# Designing a minibinder against bacterial chorismate dehydratase

Target, chorismate dehydratase: MAITVARIPYLGCEPFYYDMERRGIETRNMAPNLIASALLSGEIDSGPVPLADCARLEEGFQPLSGFCVALVSPTGASVLHTKVPINELKGLSIVIPEAASPLKSMLRILLTLKHQVDGVTFADSEDAGDSHDALLLVDNQALRRRRGVRGFPHKYDLGEEWREWTGLPFIYYRWMVRSDMGRRDAVILEDSLYVGQEDWLDNLYRMSGPRDDLLMLPKDVLEHIQSLRYYMGVPEQKAIDLFNEQMKSLEPEGKQ

Starting binder: MSEEKRKEIAEQIKEILEKLLEKVKEMSIGKNEFYLIIAHRRLNRMLAAIDEAMKEEDAFKKLRYMFWRFASTVKDDLGDIELYEKMKEVLKQ

Folding the sequences together gives this model.
Amino acid sequence: MAITVARIPYLGCEPFYYDMERRGIETRNMAPNLIASALLSGEIDSGPVPLADCARLEEGFQPLSGFCVALVSPTGASVLHTKVPINELKGLSIVIPEAASPLKSMLRILLTLKHQVDGVTFADSEDAGDSHDALLLVDNQALRRRRGVRGFPHKYDLGEEWREWTGLPFIYYRWMVRSDMGRRDAVILEDSLYVGQEDWLDNLYRMSGPRDDLLMLPKDVLEHIQSLRYYMGVPEQKAIDLFNEQMKSLEPEGKQ
Amino acid sequence: MSEEKRKEIAEQIKEILEKLLEKVKEMSIGKNEFYLIIAHRRLNRMLAAIDEAMKEEDAFKKLRYMFWRFASTVKDDLGDIELYEKMKEVLKQ
Repeated sequence: MAITVARIPYLGCEPFYYDMERRGIETRNMAPNLIASALLSGEIDSGPVPLADCARLEEGFQPLSGFCVALVSPTGASVLHTKVPINELKGLSIVIPEAASPLKSMLRILLTLKHQVDGVTFADSEDAGDSHDALLLVDNQALRRRRGVRGFPHKYDLGEEWREWTGLPFIYYRWMVRSDMGRRDAVILEDSLYVGQEDWLDNLYRMSGPRDDLLMLPKDVLEHIQSLRYYMGVPEQKAIDLFNEQMKSLEPEGKQ
Repeated sequence: MSEEKRKEIAEQIKEILEKLLEKVKEMSIGKNEFYLIIAHRRLNRMLAAIDEAMKEEDAFKKLRYMFWRFASTVKDDLGDIELYEKMKEVLKQ
């Protein structure tokens, strides 16, 4: 039985998949917001899950070791573009694409707890019309528009917003796996992630060719990859703990 | 960079890596932390690359890059500011 893994078609995740074809691991391109549901339905065995969605995987799933994508410096991976300064967003609207919907939790934390901004509404791009006041871009879409979005003169890198405020990295994606995976398959998958990201990163200069579809020169690719960390160390575990605490502090007023 | 200079730098890297490997082994006693497992594997990989790095320029550049990437682990995960600073001095060469 082939191991089936979600693949986020995002530059920052490329290292994880480098060794998977060689091992016969099947990958399925998937938007980040769909991965937790695909795990729950049994469509895939493992994948990088947005941090906020990991709460949906408490039973029957576990972290795949400590593999993650952590935002450890300004990266351009998640950028809020606004028409007014962030502290003036009270009562205004933010468009969040479906793929970015798991980051709504991080946005609520930053708006409410860091910036003391309330009354912000969220809409997906299909419902926004022409009256939205801010736009969240993620992954390759954020990278492509890292120089700016016309009409939105303010930019807030969410990883930098988090790090500036907390002193900690932000855990963007965490690798999760079904708990009942056989031990041999689990070892194969873990080793593929390790070898893939190690070999890709050891050859970073060769792997950092231009990405014309993202408007990135080799130096842009290099800088982006260097802004990420691919396994959890001490700061990353603290960051998860803090995120969970902050999510609790936003309840129960957040609900119904 | 000359072959003699590459060998000098590679030997400095080797010495630092050996000290870090001892540190990781000590920190791993009674623990199964993933970041220590990764650090151990990375240190072994770099140490295994030393001999080729002394002989060949592309291998040296690869070793130096792996070493550079490891510096944040030394500071943030291993908490060894002294060796971290020594790593930065070697990398300035």

Every structure and outcome here comes from a prediction model, and nothing has been measured.

## 1. A49->L

Q: Binder residue A49, in helix 2, has no lasting contact with the target. What does the larger leucine do?

A: Predicted affinity stays about level. L49 makes no steady contact either, and the starting design remains the reference, the best design so far, on which each candidate is built.

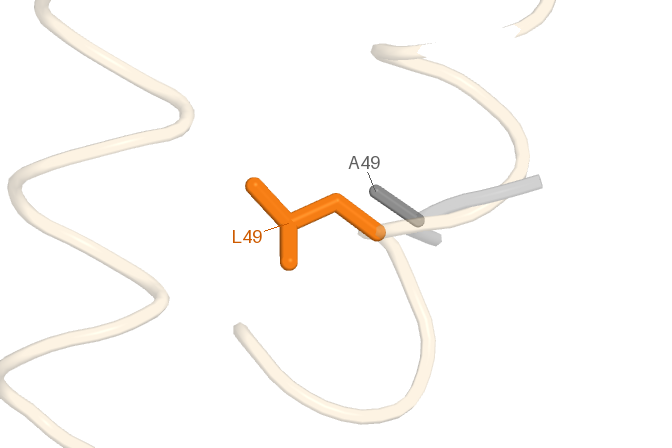
A49->L, with no target residue near enough to draw; close-ups show the old side chain in gray, the new in orange and any target residues in blue. These views use one predicted model apiece and draw its polar contacts as dashes; the text goes by what most predictions agree on, which may be fewer bonds.

## 2. E56->D

Q: The binder's E56 sits in a loop, without stable target contacts. Does shortening it matter?

A: The modelled interaction is essentially unchanged. D56 keeps the charge and also stays off the target. The mutation is not kept.

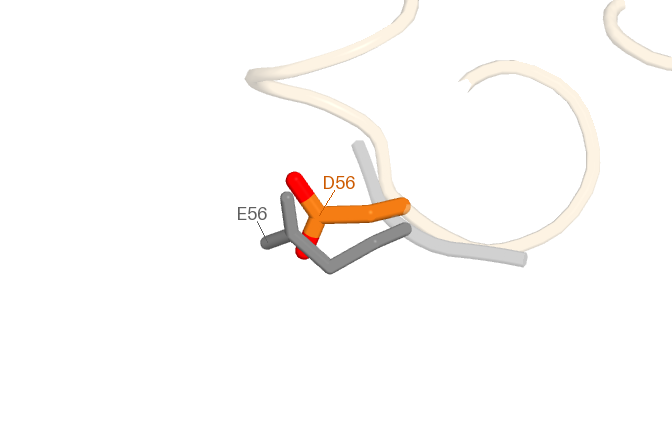
E56->D, with no target residue within drawing range.

## 3. F34->Y

Q: In binder helix 2, F34 rests against the target's loop residues S65, G66, F67 and Y231. What happens when its ring gains a hydroxyl?

A: The candidate is predicted to bind more weakly and is dropped. Y34 touches the same residues, so the contacts do not explain the loss. Possibly the hydroxyl is costly to bury here.

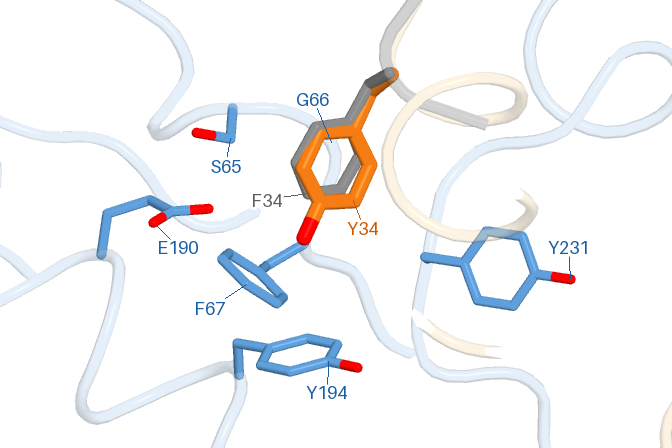
F34->Y beside target residues S65, G66, F67, Y194 and Y231.

## 4. R42->K

Q: R42, in binder helix 2, lies against the target's E198 and Y231, with a salt bridge to the first and a hydrogen bond to the second. How does lysine compare?

A: Predicted affinity rises, and this candidate becomes the reference. K42 keeps only its packing against Y231, but the binder's R41 takes up a salt bridge with E198, while F34 and I37 reach the target's Y194. The slimmer side chain may let its neighbors settle closer.

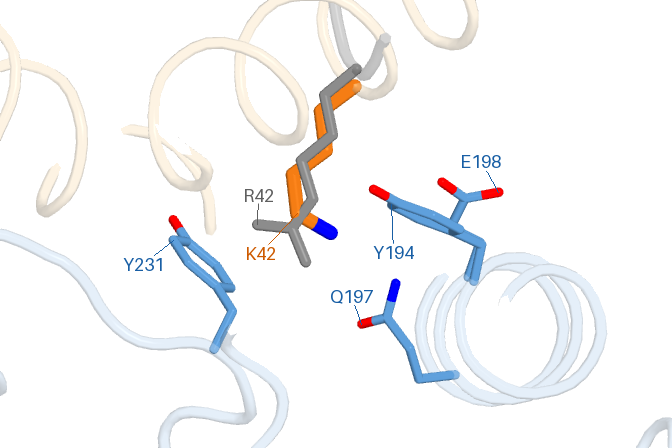
R42->K with target residues Y194, Q197, E198 and Y231.

## 5. K62->E

Q: K62, in binder helix 3, leans on the target's D202. What follows from reversing its charge?

A: The modelled interaction gets weaker, so K62 stays. E62 only grazes D202, probably because the two carboxylates repel each other.

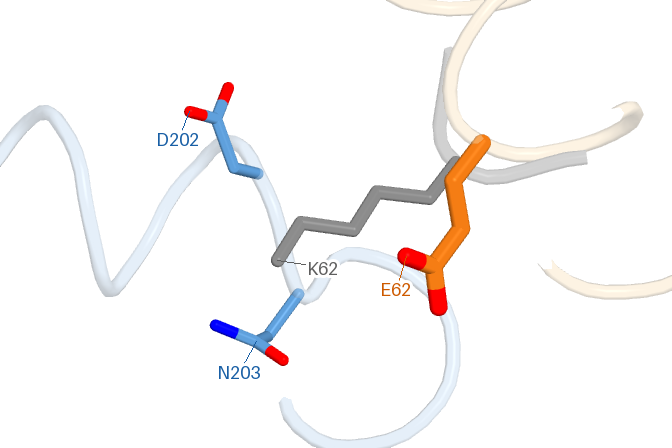
K62->E near target residues D202 and N203.

## 6. K62->R

Q: What if the same lysine, next to the target's D202, becomes arginine?

A: Predicted binding holds about steady, and the reference is unchanged. R62 meets D202 much as lysine does, suggesting that either positive side chain suits this acidic spot.

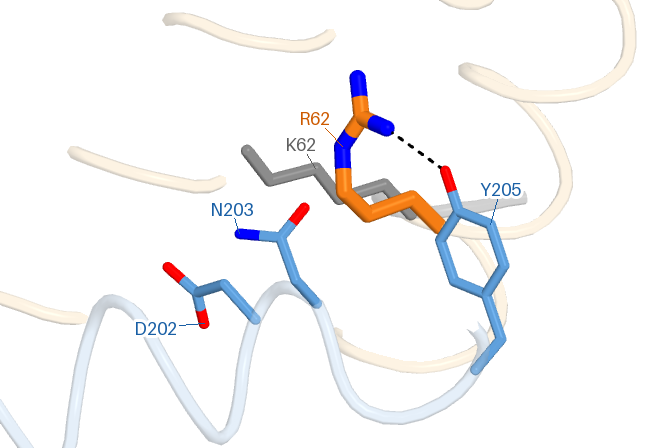
K62->R with target residues D202, N203 and Y205.

## 7. D77->E

Q: D77, in binder helix 3, forms a salt bridge with the target's R229 and a hydrogen bond to the V234 backbone, close to the like-charged E236. What does a longer acid do?

A: Predicted affinity hardly moves, and D77 is retained. E77 preserves the salt bridge, losing both the backbone bond and the closeness to E236. The binder's Y35 also leaves V234, and K42 and T73 leave Y231. The position appears to tolerate some rearrangement.

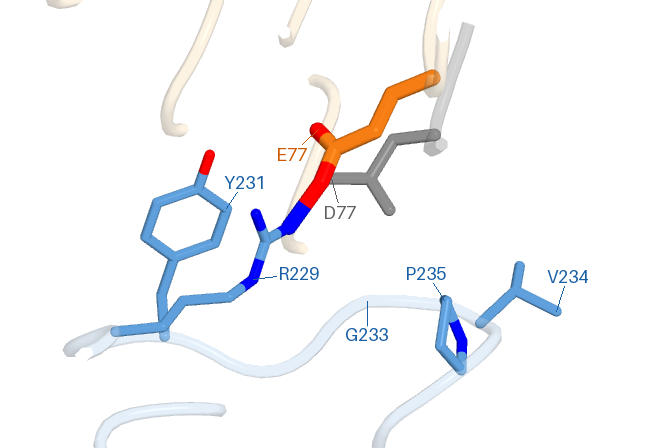
D77->E among target residues R229, Y231, G233, V234 and P235.

## 8. Y65->L

Q: In the reference, Y65 of binder helix 3 touches the target's Y205. How does leucine fare in its place?

A: The mutation is predicted to strengthen binding and joins K42 in the new reference. L65 contacts both L204 and Y205, and the binder's R69 now lies against Q226 and hydrogen-bonds to it. A compact nonpolar side chain probably fits this hydrophobic patch better, letting helix 3 sit more snugly.

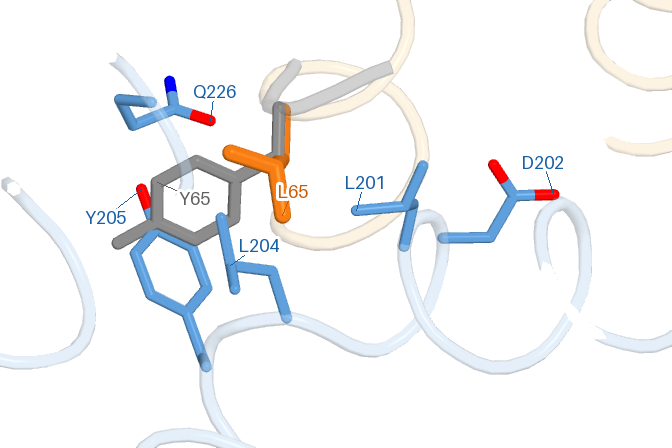
Y65->L with target residues L201, D202, L204, Y205 and Q226.

## 9. W68->F

Q: The indole of W68, in binder helix 3, lies against the target's Q226. What is the effect of a smaller aromatic ring?

A: Predicted affinity falls, and W68 stays. F68 scarcely reaches Q226, so tryptophan's size likely matters. In helix 2, R41 gains a hydrogen bond to the target's Y194 but loses its bridge to E198, and F34 and I37 slip off Y194.

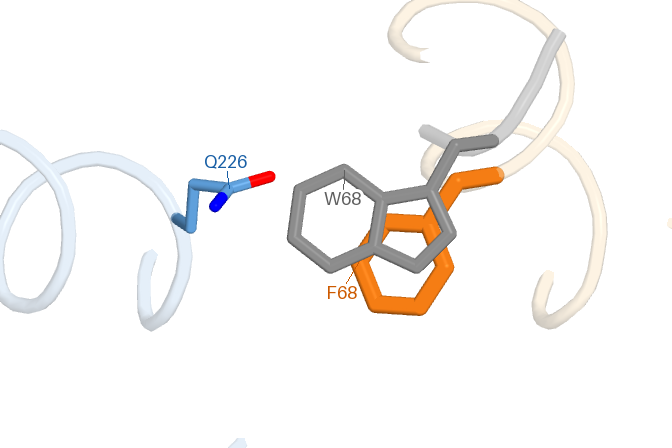
W68->F beside target residue Q226.

## 10. R69->A

Q: R69, in binder helix 3, contacts the target's L201 and Q226 and hydrogen-bonds to the latter. What happens on trimming it to alanine?

A: This candidate is predicted to bind far more weakly and is discarded. A69 just brushes L201, and the bond to Q226 is gone. The binder's L65 and W68 pick up L201 and L222, respectively, but F34 and I37 lose Y194 and R41 loses E198. A methyl group seemingly replaces neither arginine's reach nor its polar tip.

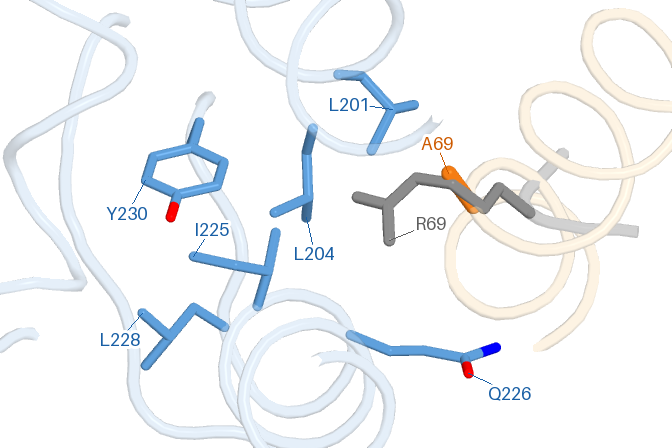
R69->A with target residues L201, L204, I225 and Q226.

## 11. D77->A

Q: The binder's D77 links to the target's R229 and the V234 backbone, with E236 nearby. How does the design respond to alanine here?

A: Predicted affinity drops sharply, and the mutation is rejected. The model cannot place the binder reliably, so no new contacts can be read. Removing all polar character beside this target loop may be the cause.

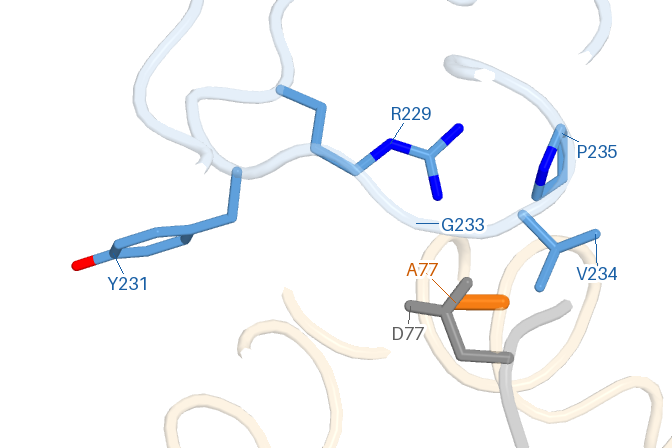
D77->A with target residues R229, Y231, G233, V234 and P235.

## 12. R45->Y

Q: From binder helix 2, R45 forms salt bridges with the target's E198, D199 and D202. What does tyrosine do there?

A: The modelled interaction gets much weaker, so R45 remains. Y45 makes only glancing contact with D202. The binder's K42 takes over E198 from R41, and F34 and I37 lose Y194. A neutral ring is presumably a poor match for clustered negative charges.

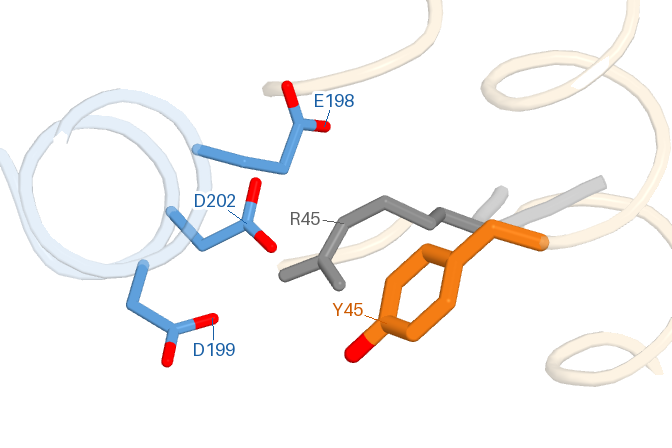
R45->Y facing target residues E198, D199 and D202.

## 13. F34->V

Q: The binder's F34 now touches the target's Y194 as well as S65, G66, F67 and Y231. What comes of swapping it for valine?

A: The swap is predicted to weaken binding greatly and is not kept. V34 contacts just S65 and M232. Given the tyrosine result too, the site seems to favor a large, wholly nonpolar ring that can meet the target's own aromatics.

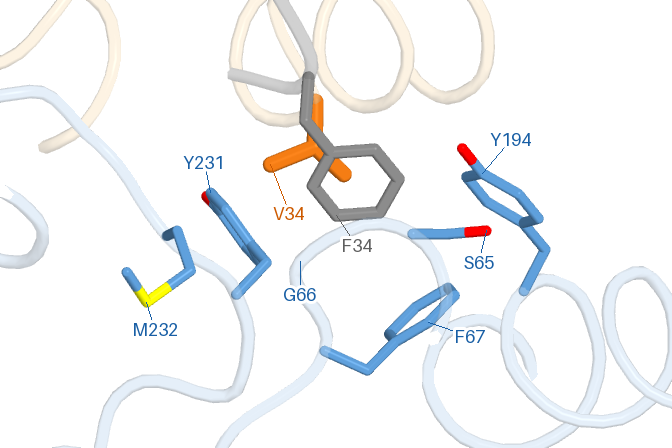
F34->V with target residues S65, G66, F67, Y194, Y231 and M232.

## 14. R69->M

Q: The binder's R69 spans the target's L201 and Q226, hydrogen-bonding to Q226. How does methionine, long but uncharged, compare?

A: Predicted affinity falls steeply, leaving the reference as it is. M69 contacts L201, I225 and Q226 but makes no hydrogen bond. The binder's F34 and I37 again lose Y194, and R41 moves from E198 to D191. Since alanine also fares badly, arginine's charged, hydrogen-bonding tip probably matters beyond its packing.

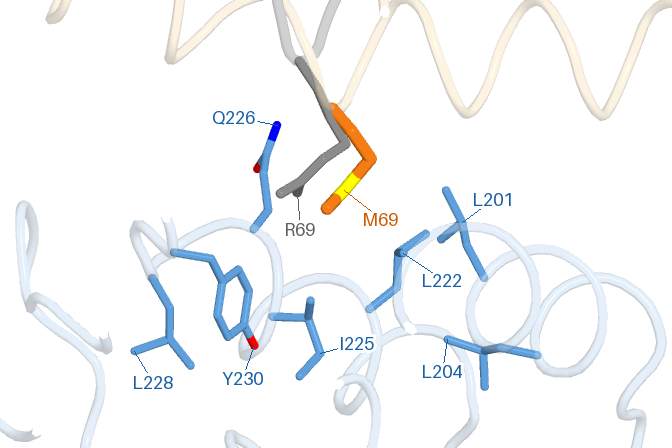
R69->M with target residues L201, L222, I225 and Q226.

## 15. M66->K

Q: M66, in binder helix 3, sits against the target's D202. What does a positive charge do here?

A: The candidate is predicted to bind about as tightly as the reference and is not adopted. K66 forms salt bridges with E198 and D202 and a hydrogen bond to the E198 backbone. However, the binder's R41 trades E198 for D191, and F34 and I37 lose Y194, so gains and losses may cancel.

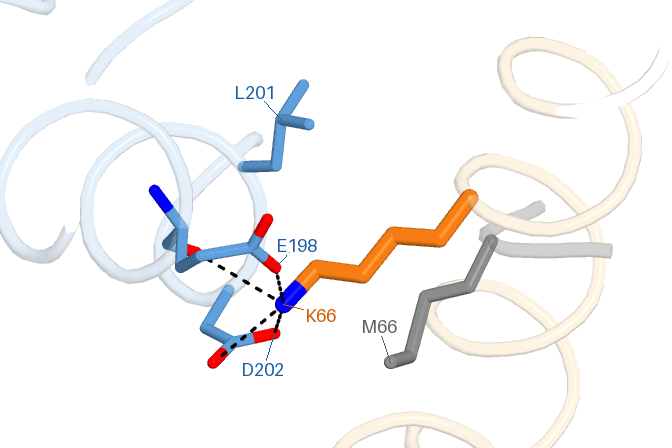
M66->K with target residues E198, L201 and D202.

## 16. D77->N

Q: The binder's D77 pairs with the target's R229 and bonds to the V234 backbone, near E236. What happens with asparagine, similar in shape but neutral?

A: The modelled interaction is about as strong as before, and D77 stays. N77 only skims R229 and the stretch from G233 to E236, while the binder's K42 and R69 gain hydrogen bonds to Q197 and the I225 backbone, respectively. The salt bridge thus looks dispensable. Polarity is what the tolerated residues share and alanine lacks, though the contacts do not show why it matters.

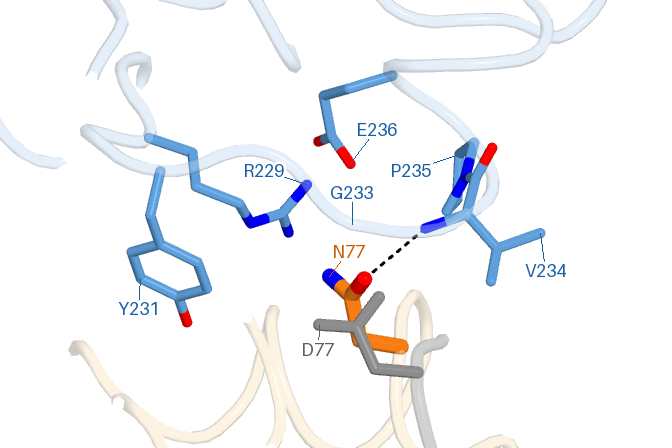
D77->N with target residues R229, G233, V234, P235 and E236.

## 17. L83->E

Q: L83, in binder helix 4, has no persistent contact with the target. What does glutamate do at this position?

A: The candidate is predicted to bind more tightly and becomes the reference. E83 has no steady target contact either, so the effect is probably indirect and its cause is unclear. The binder's K42 and D77 now hydrogen-bond to the target's Y231 in place of T73, and D77 gives up its V234 bond while moving clear of E236.

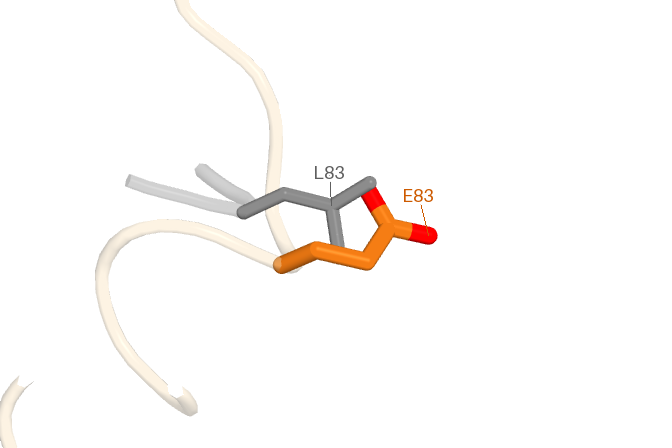
L83->E, with no target residue close enough to show.

## What this target wants

The best design carries R42->K/Y65->L/L83->E. It is predicted to bind far more tightly than the starting binder, and its interface is modelled with confidence.

Final binder: MSEEKRKEIAEQIKEILEKLLEKVKEMSIGKNEFYLIIAHRKLNRMLAAIDEAMKEEDAFKKLRLMFWRFASTVKDDLGDIEEYEKMKEVLKQ

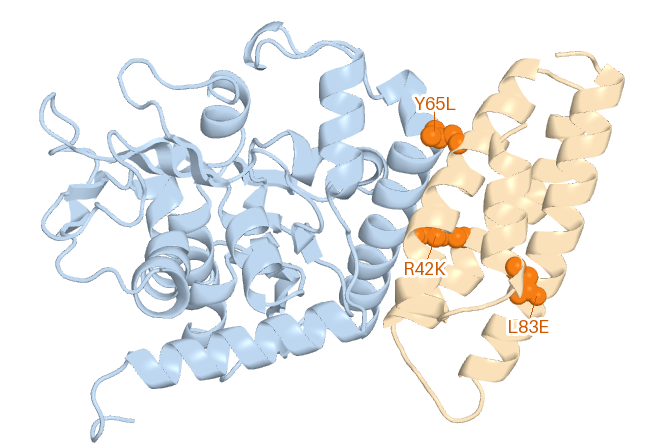
The final complex, with the target in pale blue, the binder in pale orange and the side chains that differ from the start as orange spheres.

On binder helix 2, the predictions favor phenylalanine at 34, against the target's S65 to F67, Y194 and Y231, with Y35, I37 and I38 extending that packing. They favor arginine at 45 for the acidic cluster of E198, D199 and D202, which R41 also reaches, and lysine over arginine at 42.

On binder helix 3, they favor a positive residue at 62 beside the target's D202, leucine at 65 against L204 and Y205, and tryptophan at 68 and arginine at 69 around Q226. Position 77, near R229, accepts aspartate, glutamate or asparagine. Off the interface, glutamate is preferred to leucine at 83.

The largest predicted losses come from shrinking binder residue 34, removing the arginine at 45 or 69, or placing alanine at 77. The predictions also argue against tyrosine at 34, an acid at 62 and a smaller ring at 68.